Client: The target is a ribosome maturation factor RimM PRC barrel domain-containing protein from unclassified Elusimicrobiota, possibly one domain of it: MWKVSELAGSRVETTDGMFLGLLTDVIPTGANDVFVVRDEDREVLIPALKTVVVEVSIQDKKIVVKPPPGLLEIYAGPPGSGNPR

The starting nanobody is: EVQLVESGGGLVQAGGSLRLFCAASGFTSPIILAAWLRQAPGKRREWVATILYPDITEYADSVKDRFTISRDNAKNTVSLQMNSLKPEDTAIYFCARYNPGAGSDYGDRWFYWGQGTQVTVSS

Computed backbone of the complex, before any changes:
Amino acid sequence: MWKVSELAGSRVETTDGMFLGLLTDVIPTGANDVFVVRDEDREVLIPALKTVVVEVSIQDKKIVVKPPPGLLEIYAGPPGSGNPR
Amino acid sequence: EVQLVESGGGLVQAGGSLRLFCAASGFTSPIILAAWLRQAPGKRREWVATILYPDITEYADSVKDRFTISRDNAKNTVSLQMNSLKPEDTAIYFCARYNPGAGSDYGDRWFYWGQGTQVTVSS
Repeated sequence: MWKVSELAGSRVETTDGMFLGLLTDVIPTGANDVFVVRDEDREVLIPALKTVVVEVSIQDKKIVVKPPPGLLEIYAGPPGSGNPR
Repeated sequence: EVQLVESGGGLVQAGGSLRLFCAASGFTSPIILAAWLRQAPGKRREWVATILYPDITEYADSVKDRFTISRDNAKNTVSLQMNSLKPEDTAIYFCARYNPGAGSDYGDRWFYWGQGTQVTVSS
């Protein structure tokens, strides 16, 4: 169990090296928490599941995730969807 | 103005089924994260189910295998199918839907909430 104060500001990237943003918040949902990850105007919600969160380093302020299939597609989006404005 | 309105509650005999709906207006984004919670008289509010895009669902142990959360982004609704209802399921059921951008604030501001719908299960 991680607290927001321990994780806030951590760099979040995928296992293949894609930078998703900085962790700004942790949403409690009853069973598993959800990481709120932001890069400027883009916001990505990552479930804090054991199968998704591969590495957490409080010392290095780094979190490595393997998002489930389909998750990132809503945020990368087709043109006109998920664009900053 | 953003609004969530729950419906589908009512009185049902034990063993019966109900389907709750949570309709939204004023939202322009798809449903990313939504939840159902419930509060029985004299008890603390209890988490029931969560759905996170694309289709990651989780349930409280007390409702697992009896309740199913779903969403329909085309209709902008979240639903809770409740089967094999027990008197212990009697509560006001609240829909909660994640408010994009709210994560910059602490507290309950992550979610918009409905007013709730009463479910009463008679033995």

How does it sit?

Consultant: All structures and binding changes here are computed, with no measurement to confirm them. Numbering runs sequentially along each chain, not by an antibody scheme.

In CDR3, Tyr98 and Trp110 lie against target Ile27 and hydrogen-bond to target Glu43 and Asp25, respectively. CDR1 and CDR2 cover a hydrophobic target patch including Leu45, Pro47 and Ile74. Framework Trp47 and CDR2 Glu58 meet the target loop from Thr29 to Asn32.

Client: With that nanobody as the parent sequence, what comes of changing glutamate 58 to valine and serine 104 to methionine?

Consultant: Predicted affinity falls. Glu58 hydrogen-bonds to target Asn32, whereas valine only grazes that loop, and Met104 in CDR3 finds no lasting partner. Losing polar bonds without gaining packing may be the cost.

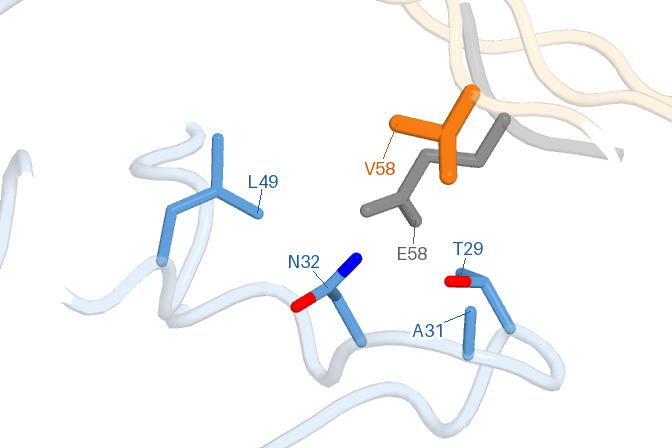
Glutamate 58 to valine, old side chain gray and new orange, with target Thr29, Ala31 and Asn32 in blue. Dashes in these pictures mark polar contacts in a single prediction; some don't hold up in repeat predictions, and the text doesn't count them.

Client: What about tyrosine 98 to asparagine with glycine 101 to glutamate?

Consultant: That variant is far inferior by the score and cannot be placed reliably. Tyr98 and the Gly101 backbone both bond to target Glu43 in the parent sequence. Removing the ring and bringing a negative charge near that glutamate could each hurt.

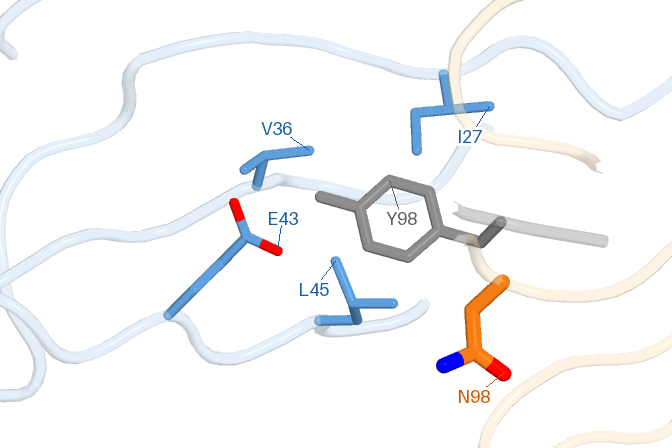
Tyrosine 98 to asparagine, with target Ile27, Glu43 and Leu45.

Client: And proline 54 to phenylalanine with serine 104 to arginine?

Consultant: Predicted affinity is about unchanged, so the parent sequence stays. The nanobody shifts, position 54 trades target Leu71 for Gly70 and Ile74, and Arg104 approaches the similarly charged target Arg38. Gains and losses may cancel.

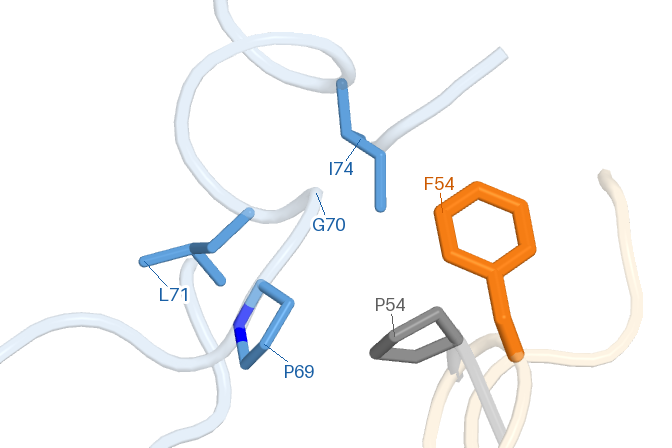
Proline 54 to phenylalanine, with target Gly70, Leu71 and Ile74.

Client: In CDR1, proline 30 to isoleucine and isoleucine 32 to leucine?

Consultant: Predicted affinity rises, and both join the parent sequence. The old residues lean on target Ile74, with Ile32 also meeting target Leu45 and Tyr75. Both new ones reach Pro84 in the target's tail, and Ile30 also touches target Arg85. Unlike proline, isoleucine has a backbone NH, which may permit its new backbone hydrogen bond with Pro84.

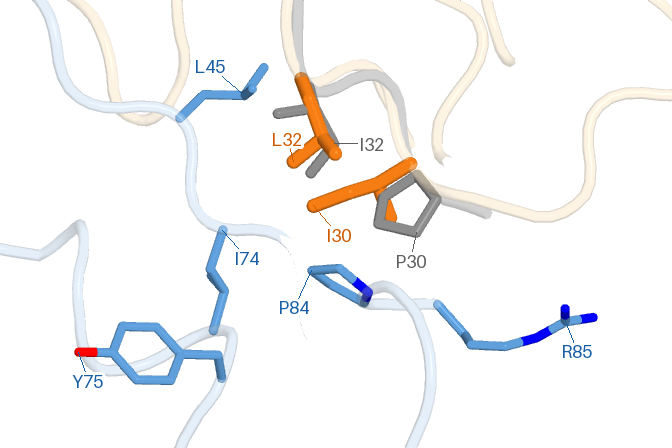
Proline 30 to isoleucine and isoleucine 32 to leucine, with target Ile74, Pro84 and Arg85.

Client: How does tryptophan 110 to isoleucine fare?

Consultant: It is expected to reduce affinity sharply, and no dependable binding arrangement emerges. Tryptophan spreads over target Asp25, Ile27 and Pro28 and bonds to Asp25. Isoleucine offers neither the broad ring nor its hydrogen-bond donor.

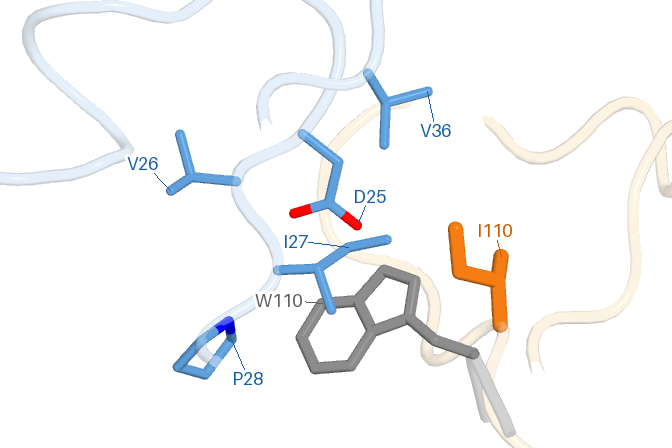
Tryptophan 110 to isoleucine, with target Asp25, Ile27 and Pro28.

Client: And tyrosine 53 to valine, in CDR2?

Consultant: This variant is superior by the score and becomes the parent sequence. Tyrosine touches only target Ile74, while valine meets both Ile74 and Tyr75, and binder Leu32 also reaches Tyr75. A compact hydrophobic group seems to fit this helix more snugly.

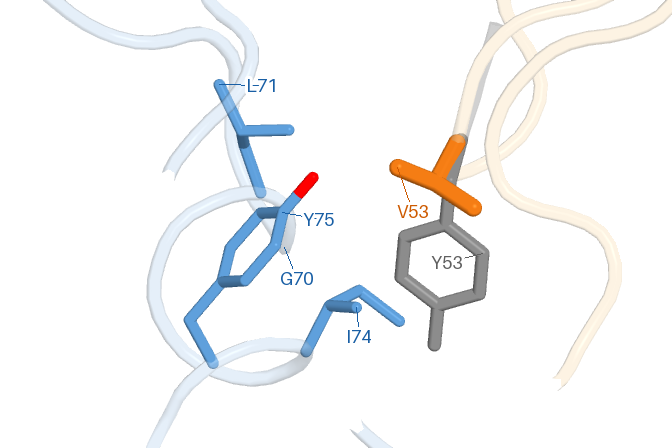
Tyrosine 53 to valine, with target Ile74 and Tyr75.

Client: What does tyrosine 98 to phenylalanine do?

Consultant: Predicted affinity falls steeply. The ring still rests on target Ile27 and Leu45 but loses Glu43, and binder Trp110 loses packing against target Asp25 and Pro28. Only a hydroxyl is removed, so its hydrogen bond probably helps position CDR3.

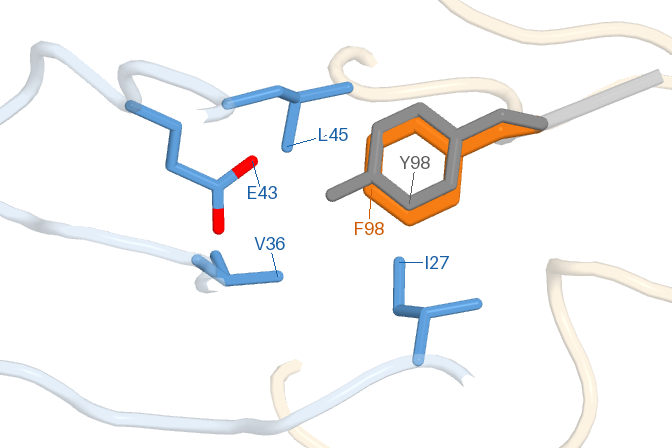
Tyrosine 98 to phenylalanine, with target Ile27, Glu43 and Leu45.

Client: Glycine 101 to alanine, together with serine 104 to aspartate?

Consultant: The pair is inferior by the score. Ala101 lacks glycine's backbone bond to target Glu43, while position 104 has no stable contact before or after. Glycine may allow a loop shape that alanine resists.

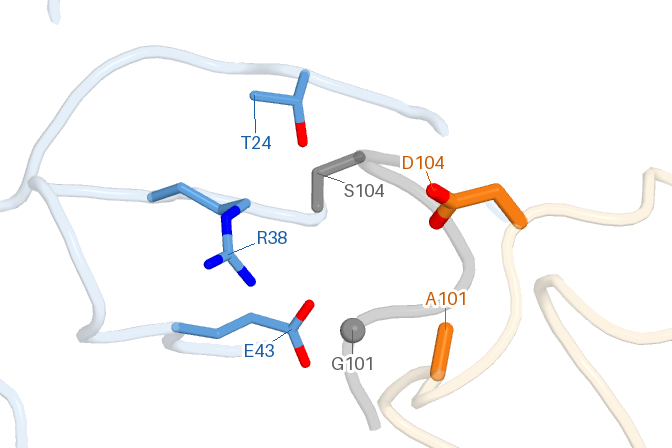
Glycine 101 to alanine and serine 104 to aspartate, with target Arg38 and Glu43.

Client: What about proline 54 to serine and glycine 103 to tyrosine?

Consultant: They are expected to reduce affinity greatly. Ser54 keeps target Leu71 but loses Gly70, and Tyr103 in CDR3 gives up glycine's faint touch on target Asp25. These small changes don't explain so large a drop, though both replacements could alter loop flexibility.

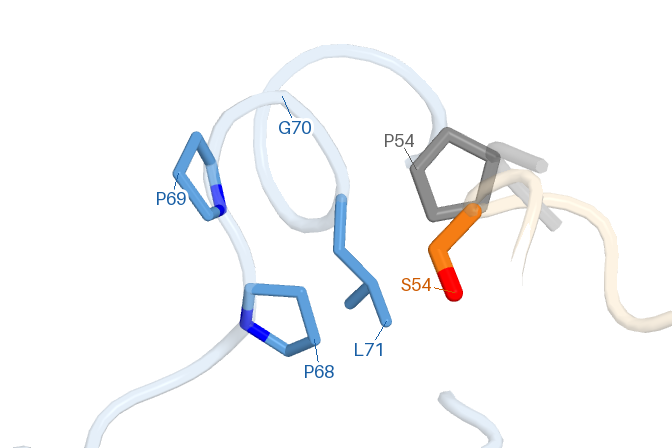
Proline 54 to serine, with target Gly70 and Leu71.

Client: And isoleucine 30 to valine with glycine 101 to alanine?

Consultant: Predicted affinity falls. Val30 retains target Arg85 but loses the packing and backbone bond with Pro84, and Ala101 again lets go of target Glu43. Either loss could contribute.

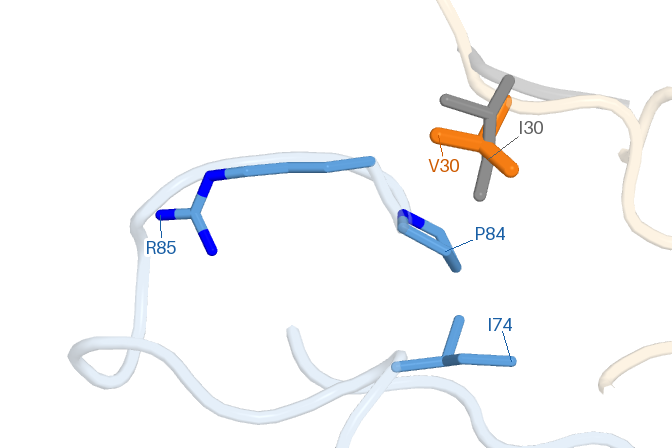
Isoleucine 30 to valine, with target Pro84 and Arg85.

Client: How about glutamate 58 to tryptophan and aspartate 105 to serine?

Consultant: Together they are expected to enhance affinity, and both enter the parent sequence. Where glutamate meets target Ala31 and Asn32, tryptophan spans Asn32, Val34 and Pro47 and hydrogen-bonds to Thr29, although binder Trp47 loses its own bond there. Position 105 in CDR3 makes no lasting contact either way, so the ring's hydrophobic reach is the likelier cause, though it is not isolated.

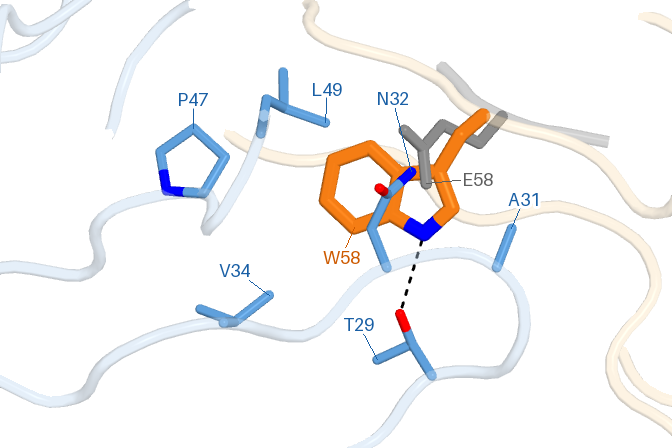
Glutamate 58 to tryptophan, with target Thr29, Asn32, Val34 and Pro47.

Client: What happens with isoleucine 30 to proline and valine 53 to tyrosine?

Consultant: Restoring these starting residues is inferior by the score. Proline only brushes the target's tail and loses the bond with Pro84, while tyrosine keeps target Ile74 but not Tyr75. This agrees with the earlier gains at both sites.

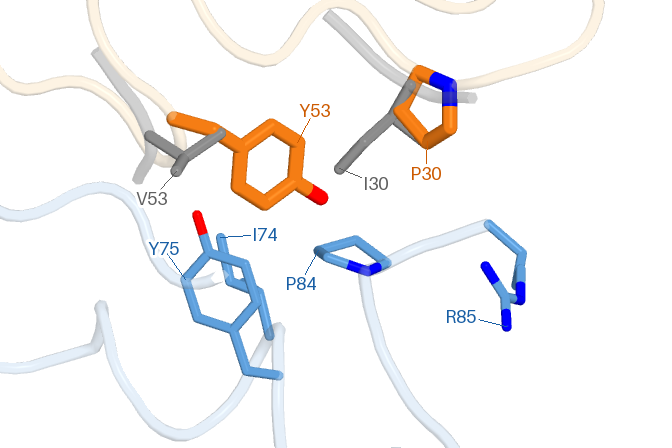
Isoleucine 30 to proline and valine 53 to tyrosine, with target Ile74, Tyr75 and Pro84.

Client: Tryptophan 58 to glutamate, plus glycine 101 to serine?

Consultant: Predicted affinity falls a long way. Glu58 bonds to target Asn32 but gives up Val34 and Pro47, and Ser101 loses the bond to target Glu43. Two separate parts of the interface appear to weaken at once.

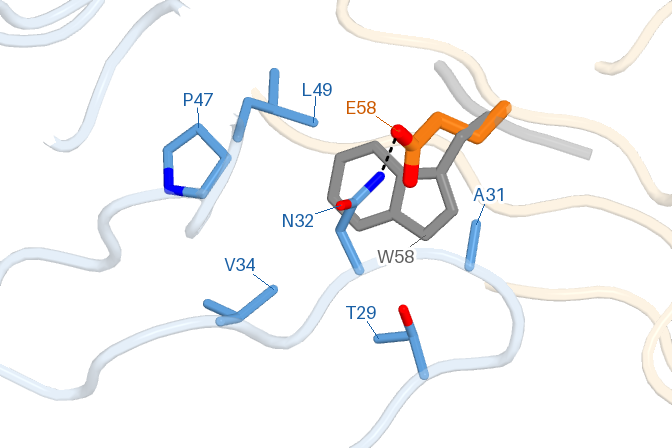
Tryptophan 58 to glutamate, with target Asn32, Val34 and Pro47.

Client: And tyrosine 98 to histidine?

Consultant: By the score it is far inferior, and its placement is uncertain. Histidine can form hydrogen bonds, but is probably too short to reach target Glu43 while covering Ile27 and Leu45 as tyrosine does.

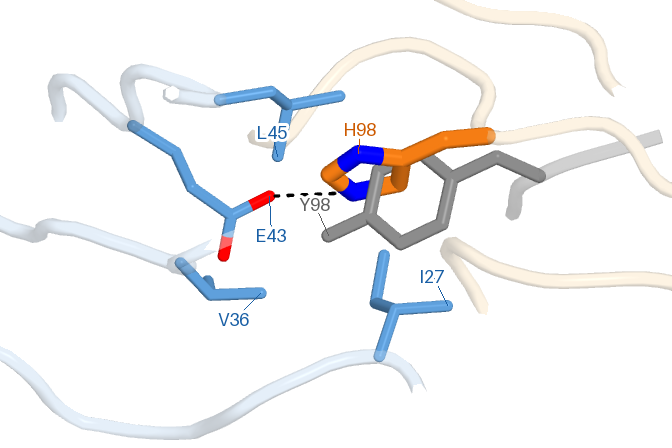
Tyrosine 98 to histidine, with target Ile27, Glu43 and Leu45.

Client: What of valine 53 to tyrosine with tryptophan 58 to glutamate?

Consultant: A large fall in affinity is predicted. Position 53 loses target Tyr75, and position 58 loses target Val34 and Pro47. Hydrogen bonds to target Asn32 return, but apparently cannot make up for the hydrophobic packing.

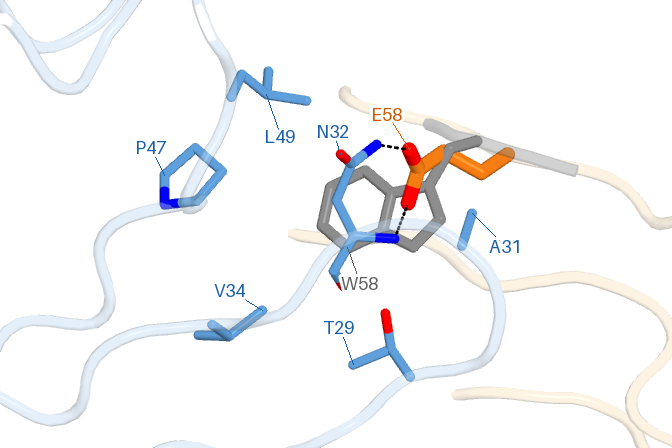
Tryptophan 58 to glutamate, with target Ala31, Asn32, Val34 and Pro47.

Client: Tryptophan 58 to proline and glycine 101 to leucine?

Consultant: These replacements are expected to reduce affinity severely. Proline reaches only target Ala31, abandoning the surface under tryptophan, and Leu101 skims target Arg85 instead of bonding to Glu43. Their separate shares of the loss are unknown.

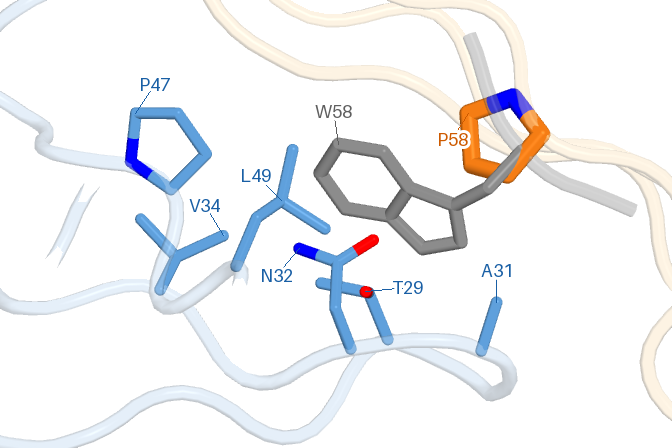
Tryptophan 58 to proline, with target Ala31, Val34 and Pro47.

Client: How do isoleucine 30 to arginine and glycine 101 to serine fare?

Consultant: The variant is inferior by the score. Arg30 stays against target Arg85 but loses Pro84, and binder Thr28 loses its backbone bond to Arg85. Ser101 again misses target Glu43, so the looser tail may be only part of the reason.

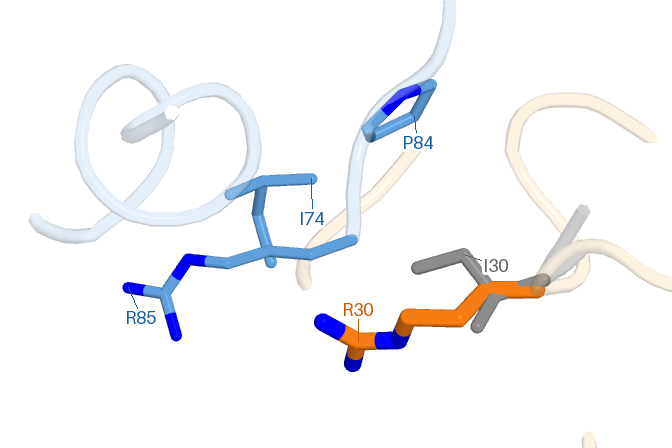
Isoleucine 30 to arginine, with target Pro84 and Arg85.

Client: And leucine 33 to tryptophan with arginine 109 to histidine?

Consultant: Predicted affinity falls heavily. Leu33 in CDR1 sits on target Val34 and Leu45. Tryptophan keeps Leu45 and adds target Pro47, Leu71 and a hydrogen bond to Tyr75, but the nanobody shifts, and the Arg109 salt bridge from CDR3 to target Asp25 disappears. The local gains seem outweighed by disruption elsewhere.

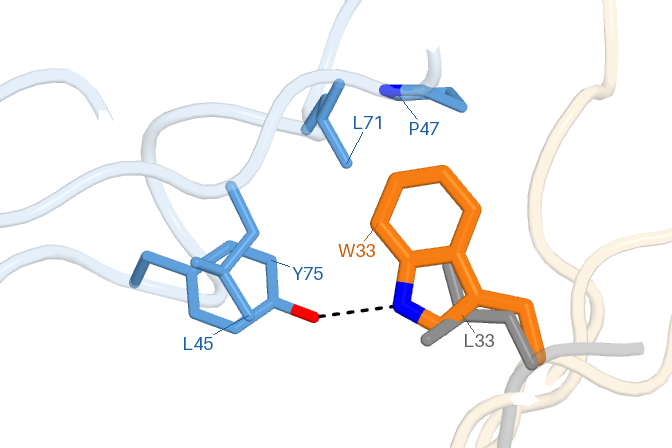
Leucine 33 to tryptophan, the old binder overlaid on the new pose, with target Leu45, Pro47, Leu71 and Tyr75.

Client: What about phenylalanine 111 to methionine?

Consultant: That CDR3 replacement is expected to reduce affinity. Both side chains touch target Ile27, so the contacts don't explain it. A rigid ring may simply fit better than a flexible chain.

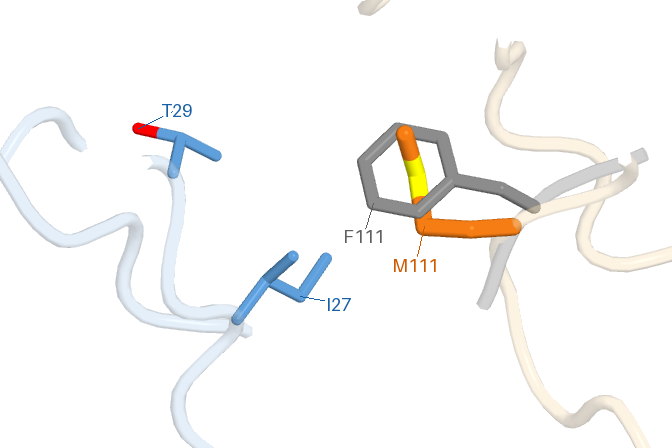
Phenylalanine 111 to methionine, with target Ile27 and Thr29.

Client: Which design is best overall?

Consultant: The one combining Ile30, Leu32, Val53, Trp58 and Ser105. It is far superior to the start by the score, and its interface is modelled confidently: EVQLVESGGGLVQAGGSLRLFCAASGFTSIILLAAWLRQAPGKRREWVATILVPDITWYADSVKDRFTISRDNAKNTVSLQMNSLKPEDTAIYFCARYNPGAGSSYGDRWFYWGQGTQVTVSS

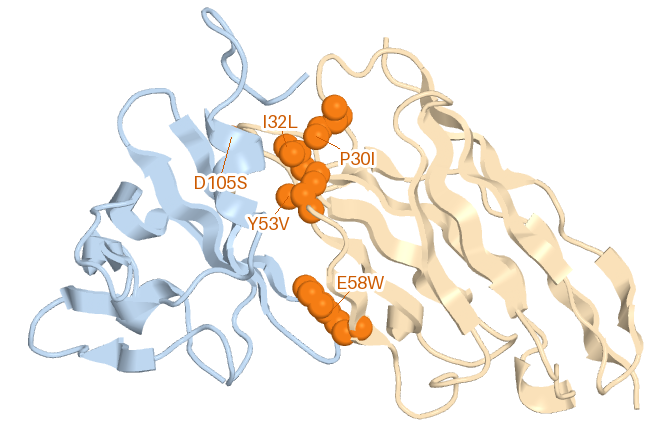
The final complex, target pale blue and binder pale orange, with side chains that differ from the start as orange spheres.

Client: So what does this target want from a binder?

Consultant: The predictions favor aromatic side chains that both pack and hydrogen-bond: Tyr98 to target Glu43, Trp110 to target Asp25, and Trp58 to target Thr29 while covering Val34 and Pro47. They also favor compact Val53 against the target's helix and Phe111 on target Ile27.

With less certainty, since these only change alongside other replacements, they favor Ile30 and Leu32 along the target's tail, Gly101 for its backbone bond, Pro54 by the helix, medium-sized Leu33, and positive Arg109 opposite target Asp25.

They argue against removing the hydroxyl or shortening the side chain at binder position 98, giving up the rings at 58, 110 or 111, and probably adding a side chain at 101 or bulk at 33.